A lone aromatic ring stood out on the target's C-terminal tail: a phenylalanine, lying just beyond a β-strand and near a helix that together made up most of the binding site. The target was an AsnC/Lrp ligand binding domain-containing transcription regulator from the TACK group, and the binder was an 86-residue minibinder. All structures and outcomes here came from computation, not measurement.

Target sequence: MRAYVMLTTKPGTSMEVLKYIKEVCSLEGVVQADSVFGRFDAIVVVEVPSLEKLSEVVYKVIEKVPNVIHTETAIVLTGFKSEK

Starting design: GSSGAKSAAQRERERRFPIFKRNMVNLQKDLEKIAAKLRALGVLSKKQMRQLQREADRAAAKYPPAFPNQRIPVVVEAKEADDEDQ

A model of the two together, with the target as the first chain:
Amino acid sequence: MRAYVMLTTKPGTSMEVLKYIKEVCSLEGVVQADSVFGRFDAIVVVEVPSLEKLSEVVYKVIEKVPNVIHTETAIVLTGFKSEK
Amino acid sequence: GSSGAKSAAQRERERRFPIFKRNMVNLQKDLEKIAAKLRALGVLSKKQMRQLQREADRAAAKYPPAFPNQRIPVVVEAKEADDEDQ
């Protein structure tokens, strides 16, 4: 399944946060990360097998990235698949 | 090892995380029902999209955020049916 994790970072740190995420967190289901301009400072795309795993990635990995203040996670319904 | 080495704030976060995790397991079960409707329809009208989005929002609302400044909205994403004739 797929989710978008929107991040609020400390001012001026969004590129540093993205670099950290791309280099350190890519093995935790992070497939893309972009710096953005607007209400959020970065958007991270995560692909995980379940919402249980998503909670672990958000809580244990993404929220522990230096300079991350807040997260908002949008769950994408079309990413839900039954096992064959 | 000592479980008392952690701060009170860290202990509170650790207490809340199992609740967050359980809420996500339960939310997935609710969302799987909505996702089955979405798969059965294939291509959705704007009205059907809004209906499924409202169902998804209601499912998410059953599980309040476990942490401050956390939001977990659910987005219905489907094949485009946004057909506007001039």

In the starting model, the binder's first helix ran along the target helix from Y59 to L51 and went on to meet target L77 and that phenylalanine, F80. Binder residues 71 to 76 formed a strand paired with target T73 to L77. Mutations always refer to the binder.

## Round 1

With F17N/E32K/F67M, the modelled interface deteriorated sharply, and the binder could no longer be placed reliably. Binder F17 and F67 had both rested against target Y59, while binder E32 had touched target F80. Losing two aromatic rings around the tyrosine may have hurt, but the charge reversal at 32 could also have contributed.

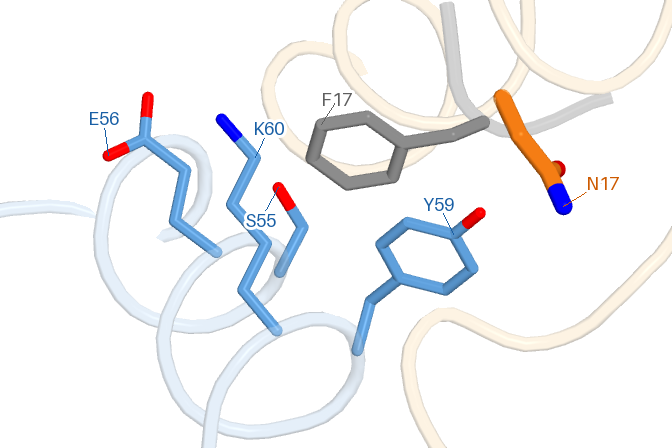
F17N laid onto the earlier pose near target S55, E56, Y59 and K60, with the old side chain gray, the new one orange and target residues blue. These views use one predicted model apiece and draw its polar contacts as dashes; the text follows the consensus of the predictions, so the two can differ.

## Round 2

K21R/L31D/P73I also caused a large deterioration, leaving the pose uncertain. Binder K21 had formed salt bridges with target E52 and E56, L31 had nestled against target L77 and F80, and P73 had lain on the target strand. Aspartate is a poor match for the nonpolar surroundings of position 31, though its effect was not isolated.

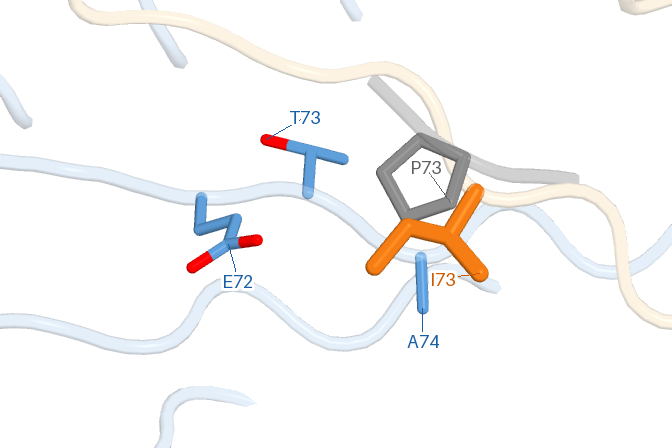
P73I beside target E72, T73 and A74.

## Round 3

The modelled interface deteriorated under F20M/E77A. In the helix, binder F20 had covered target S55, and in the loop after the strand, binder E77 had paired with target R2. Without a dependable structure, neither the missing ring nor the missing charge could be singled out.

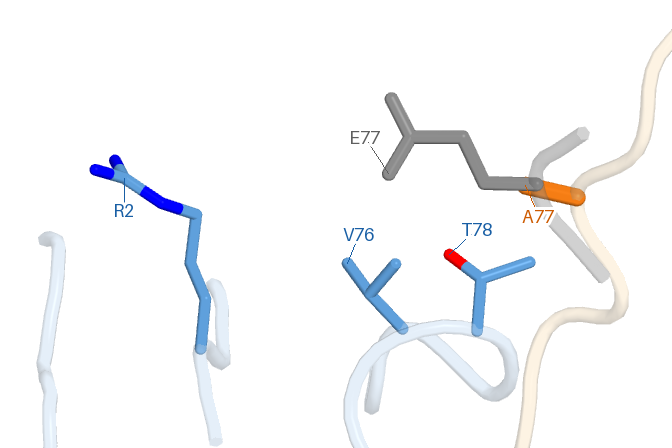
E77A with target R2, V76 and T78.

## Round 4

A steep deterioration followed V74L/E77Q, and no convincing complex emerged. Binder V74 had sat against target I75 and L77. Leucine is larger and lacks the β-branching that suits a strand, so it may have fitted poorly, although the charge facing target R2 was removed at the same time.

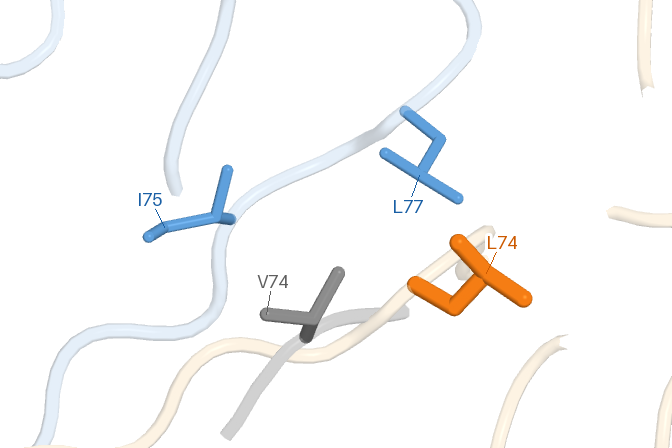
V74L overlaid on the earlier pose, with target I75 and L77.

## Round 5

E32L alone made the modelled interface deteriorate severely. The binder's helical glutamate had touched target F80, apparently a good neighbor for leucine, yet the variant had no reliable placement. The contacts did not explain this result.

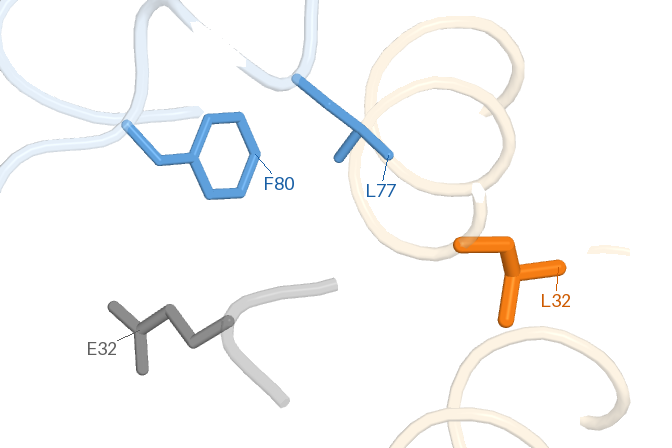
E32L superimposed on the earlier pose, near target L77 and F80.

## Round 6

M24E/L31M/I72N brought a large deterioration and an unresolved pose. Binder M24 had leaned on target L51 and S55, L31 on target L77 and F80, and I72 on target T73 and I75. Introducing polar groups probably disturbed the packing of helix, strand or both.

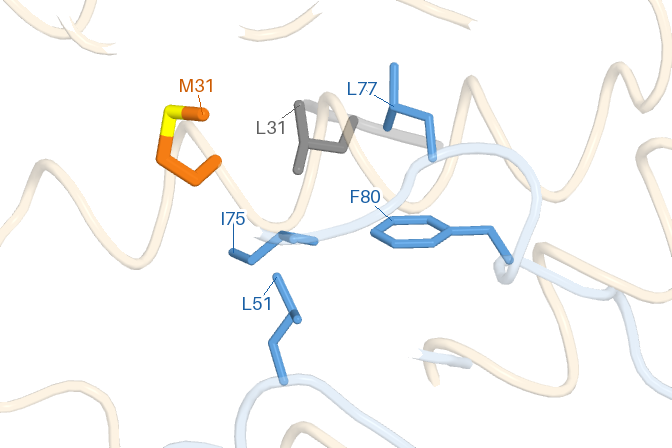
L31M laid onto the earlier pose among target L51, I75, L77 and F80.

## Round 7

The modelled interface deteriorated greatly with F17H/I72D, which gave no trustworthy structure. Binder F17 had spread across target S55, E56, Y59 and K60, and binder I72 had met the target strand. Histidine offers a more polar ring and aspartate is costly to bury, so either could have been responsible.

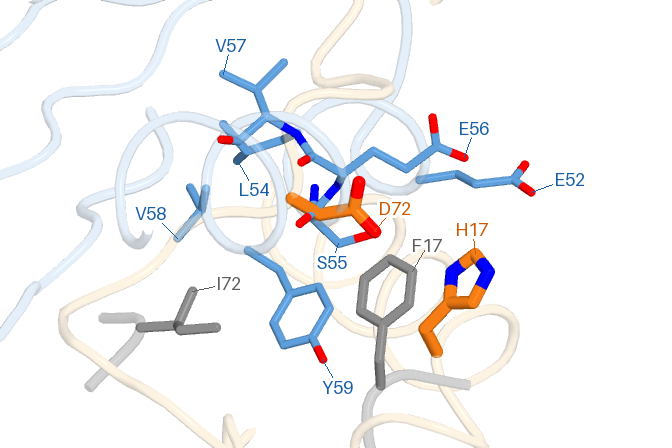
F17H/I72D overlaid on the earlier pose, with target residues including S55, E56, V58 and Y59.

## Round 8

F17H/F20M/Q28E made the modelled interface deteriorate, and the starting design remained the best so far. Both binder phenylalanines had contacted target S55, while binder Q28 had hydrogen-bonded to the backbone of target L51. The new pose was too uncertain to show which contacts survived.

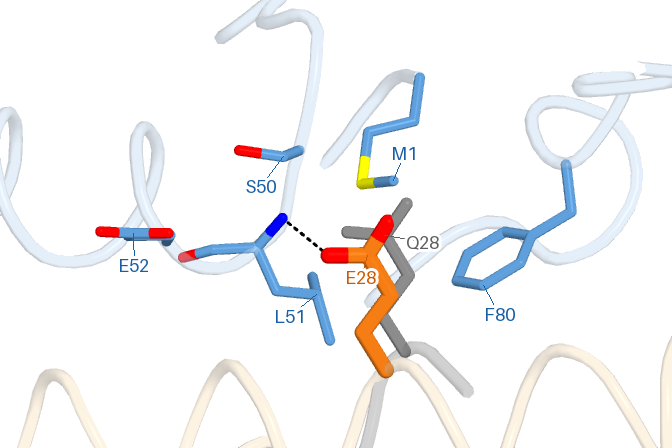
Q28E near target M1, S50, L51, E52 and F80.

## Round 9

With Q28E/E77L, the modelled interface improved, giving a new best design so far. Binder E28 kept the hydrogen bond to the target L51 backbone and added a salt bridge to target K81. A negative charge plausibly suited this spot, since the start of a helix exposes backbone NH groups. Binder L77 gave up the salt bridge to target R2 but still touched target V76. Elsewhere, binder N69 gained hydrogen bonds to target H70 and T71.

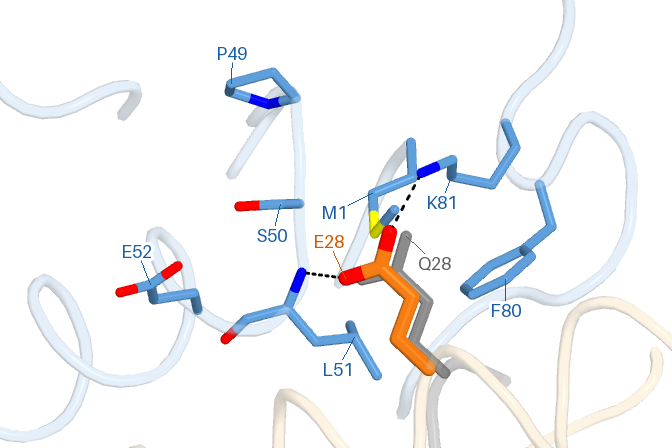
Q28E with target residues including S50, L51, F80 and K81.

## Round 10

I72V left the modelled interface essentially unchanged and was not kept. The shorter side chain lost target T73 but still reached target I75. Valine is nonpolar and β-branched like isoleucine, which may have been enough at this strand position.

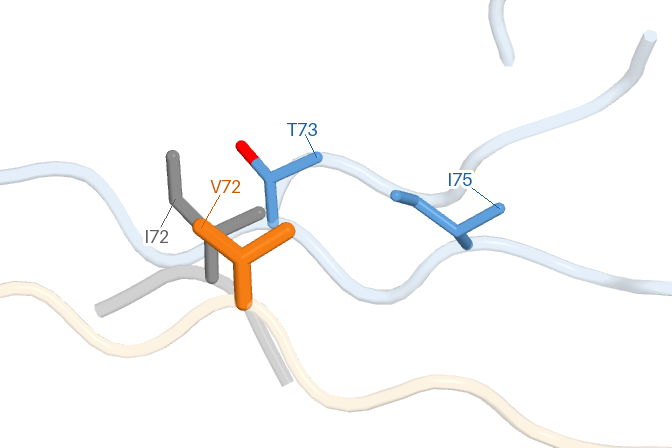
I72V against target T73 and I75.

## Round 11

The reversion L77E made little difference, so leucine stayed. Glutamate recovered the salt bridge to target R2 without any clear benefit. Because this variant differed from the start only by Q28E, it pointed to that mutation as the source of the gain in round 9.

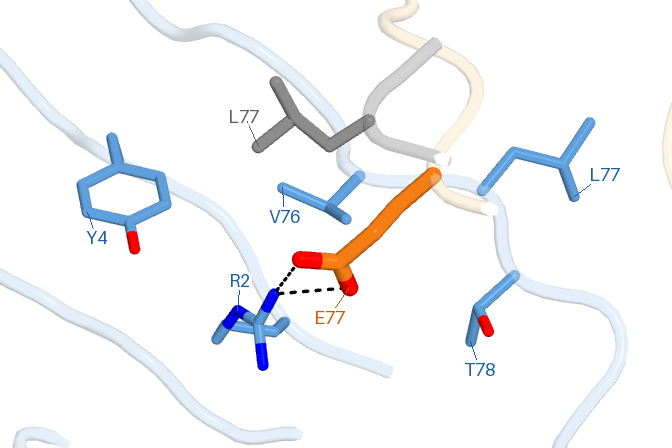
L77E beside target R2, Y4, V76, L77 and T78.

## Round 12

Under R13H/E14H, the modelled interface deteriorated. Early in the binder helix, R13 had formed a salt bridge with target E63, whereas H13 only grazed target Y59. Binder position 14 lost its faint contact with the same tyrosine. The shorter, mostly neutral histidine probably could not stand in for arginine, though the two mutations were not separated.

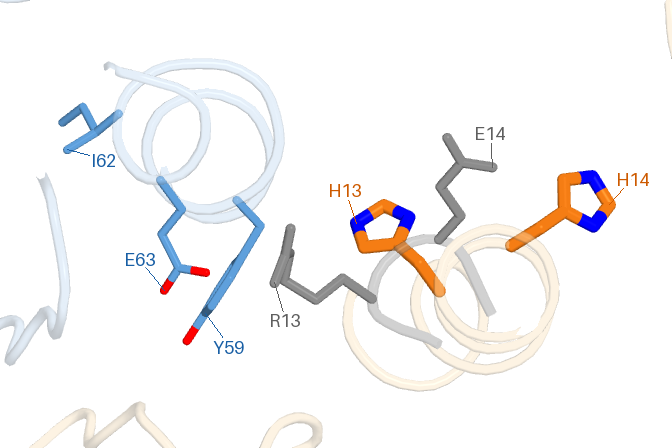
R13H/E14H near target Y59, I62 and E63.

## Round 13

M24R/L31M/L38Y produced a large deterioration, with no credible bound arrangement. Binder L31 and L38 had both contacted target L77, and binder M24 had lain against target L51. As in round 6, a charge at 24 may have been unwelcome beside that leucine, but both variants also carried L31M and a third mutation.

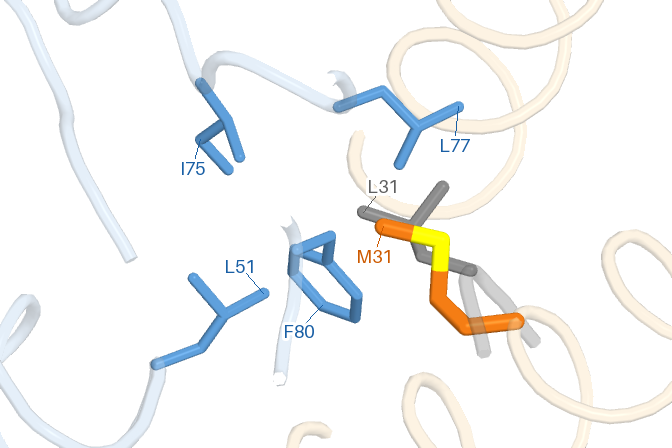
L31M superimposed on the earlier pose, with target L51, I75, L77 and F80.

## Round 14

P73R improved the modelled interface greatly and was carried forward. Binder P73 had made a backbone hydrogen bond with target I75. Arginine kept it, added another with target T73, and formed a salt bridge with target E72. Proline has no backbone NH to donate, so the mutation probably helped both by filling a gap in the strand pairing and by matching a nearby charge. The gain came even though binder L31, E32 and A35 lost touch with target F80.

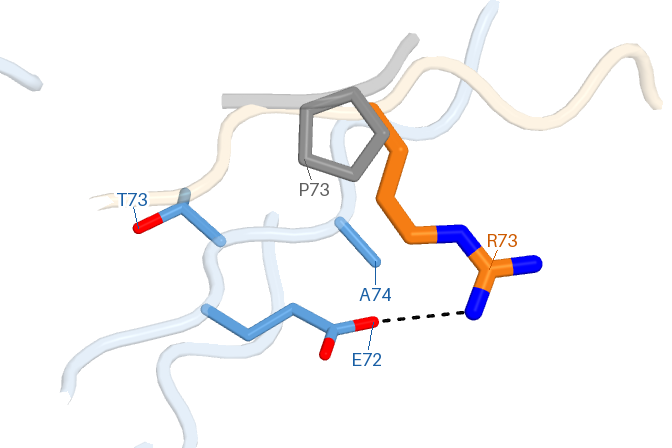
P73R alongside target E72, T73 and A74.

## Round 15

The modelled interface deteriorated sharply with R13E/E32K/R73N. Binder N73 retained both backbone bonds but offered target E72 a hydrogen bond in place of the salt bridge. Binder E13 still touched target Y59, and K32 had no stable partner. Strand pairing alone thus did not preserve the gain, although the two charge reversals may have mattered as much as the loss of binder R73.

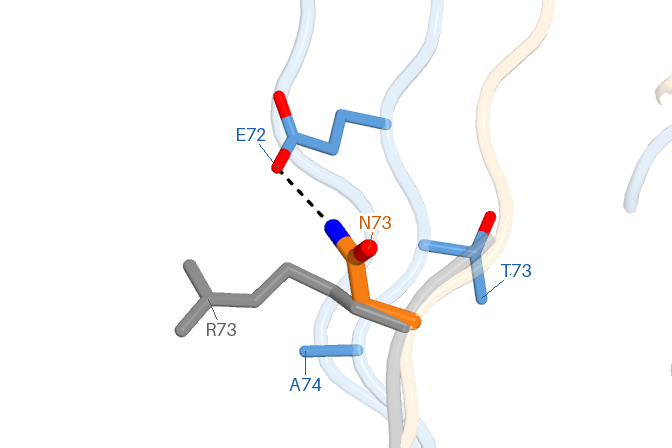
R73N with target E72, T73 and A74.

## Round 16

R13V/K21L/Q70H led to a deterioration. Binder V13 reached target Y59 and I62, and H70 gained contacts with target V58 and T73, but binder L21 could not keep the lysine's salt bridges to target E52 and E56. Losing the charge opposite this acidic patch may have outweighed the added packing.

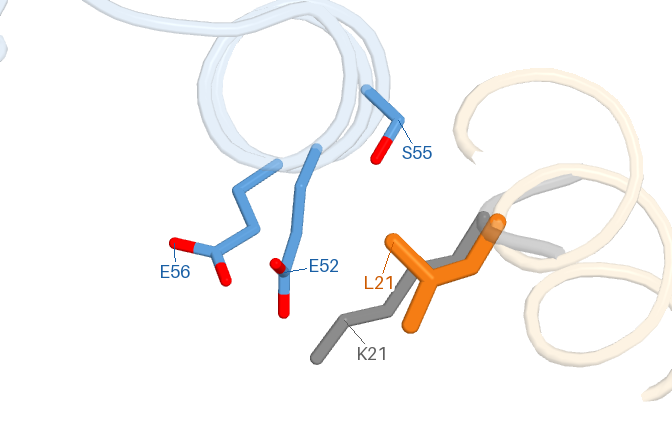
K21L facing target E52, S55 and E56.

## Round 17

The modelled interface held steady with K79E, which was not adopted. Neither side chain at this binder loop position made a lasting target contact, consistent with the indifference to charge.

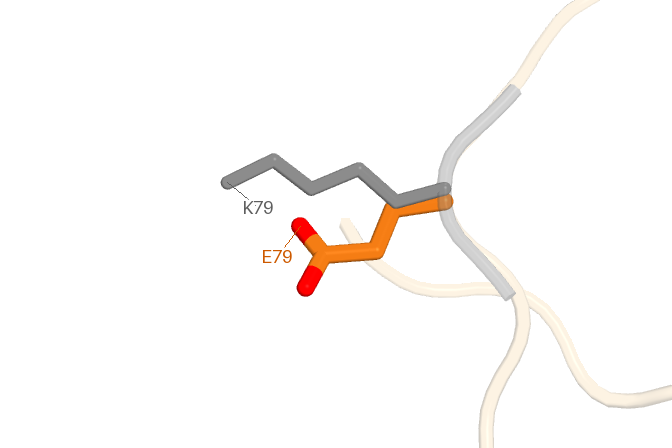
K79E, with no target residue close enough to be drawn.

## Round 18

A5G/L38Y/L77E improved the modelled interface and became the best design so far. Binder L38 had touched target L77, T78 and G79, whereas Y38 lay against target F80, joined there by binder A35 and R39. Binder E77 regained target R2, and position 5 stayed out of contact. Aromatic packing on the phenylalanine is a plausible explanation, given that L77E had been neutral earlier, but no variant tested L38Y alone. Its poor showing in round 13 may have reflected the accompanying mutations.

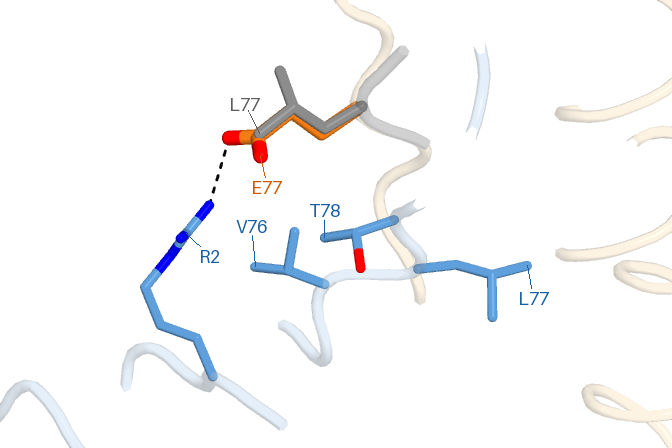
L77E near target R2, V76, L77 and T78.

## Round 19

E77A/K79E had no appreciable effect on the modelled interface and was not retained. Binder A77 lost the contacts with target R2, V76 and T78 but kept its backbone bond to target L77. Binder position 79, now bonded through its backbone to target F80 and S82, held those bonds with either side chain. This stretch seemed to rely mainly on its backbone.

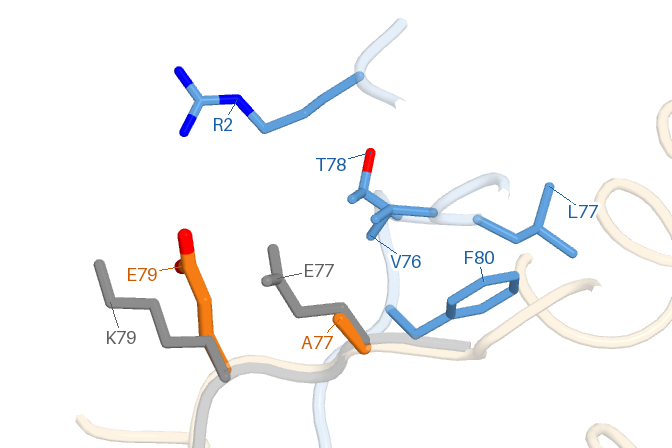
E77A/K79E with target R2, V76, L77, T78 and F80.

## What the predictions favor

The best design overall came from round 18. It carried A5G/Q28E/L38Y/P73R, with position 77 back at its original glutamate, and its confidently modelled interface was greatly improved over the start.

Final design: GSSGGKSAAQRERERRFPIFKRNMVNLEKDLEKIAAKYRALGVLSKKQMRQLQREADRAAAKYPPAFPNQRIRVVVEAKEADDEDQ

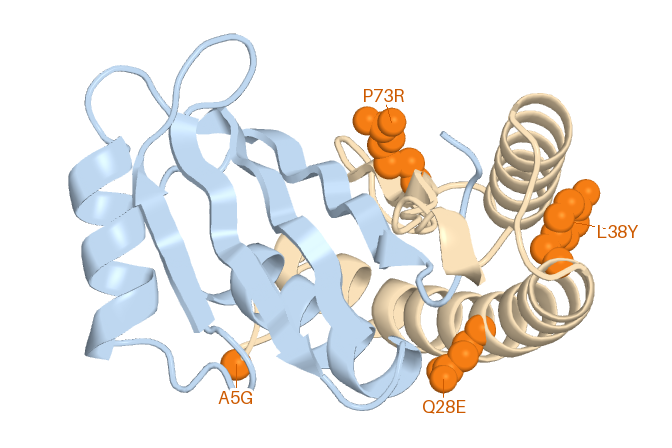
The final complex, with the target pale blue, the binder pale orange and side chains that differ from the start as orange spheres.

Along the target strand, the predictions favored continuous backbone pairing, with arginine in place of proline at binder position 73, opposite target E72. Its binder neighbors were nonpolar and β-branched: isoleucine or valine at 72, and valine at 74. Binder positions 77 and 79 tolerated quite different side chains.

On the binder helix, the predictions favored glutamate at 28, by the backbone of target L51. Less certainly, because these mutations came in groups, they favored phenylalanines at 17 and 20 against the target helix, lysine at 21 by target E52, nonpolar residues at 24 and 31 against target L51 and L77, and tyrosine at 38 against target F80.

The clearest single mutation to avoid was E32L. Variants also fared poorly in the models when they replaced binder R13, removed the positive charge at 21, or put polar or charged side chains at the packing positions 17, 24, 31 and 72.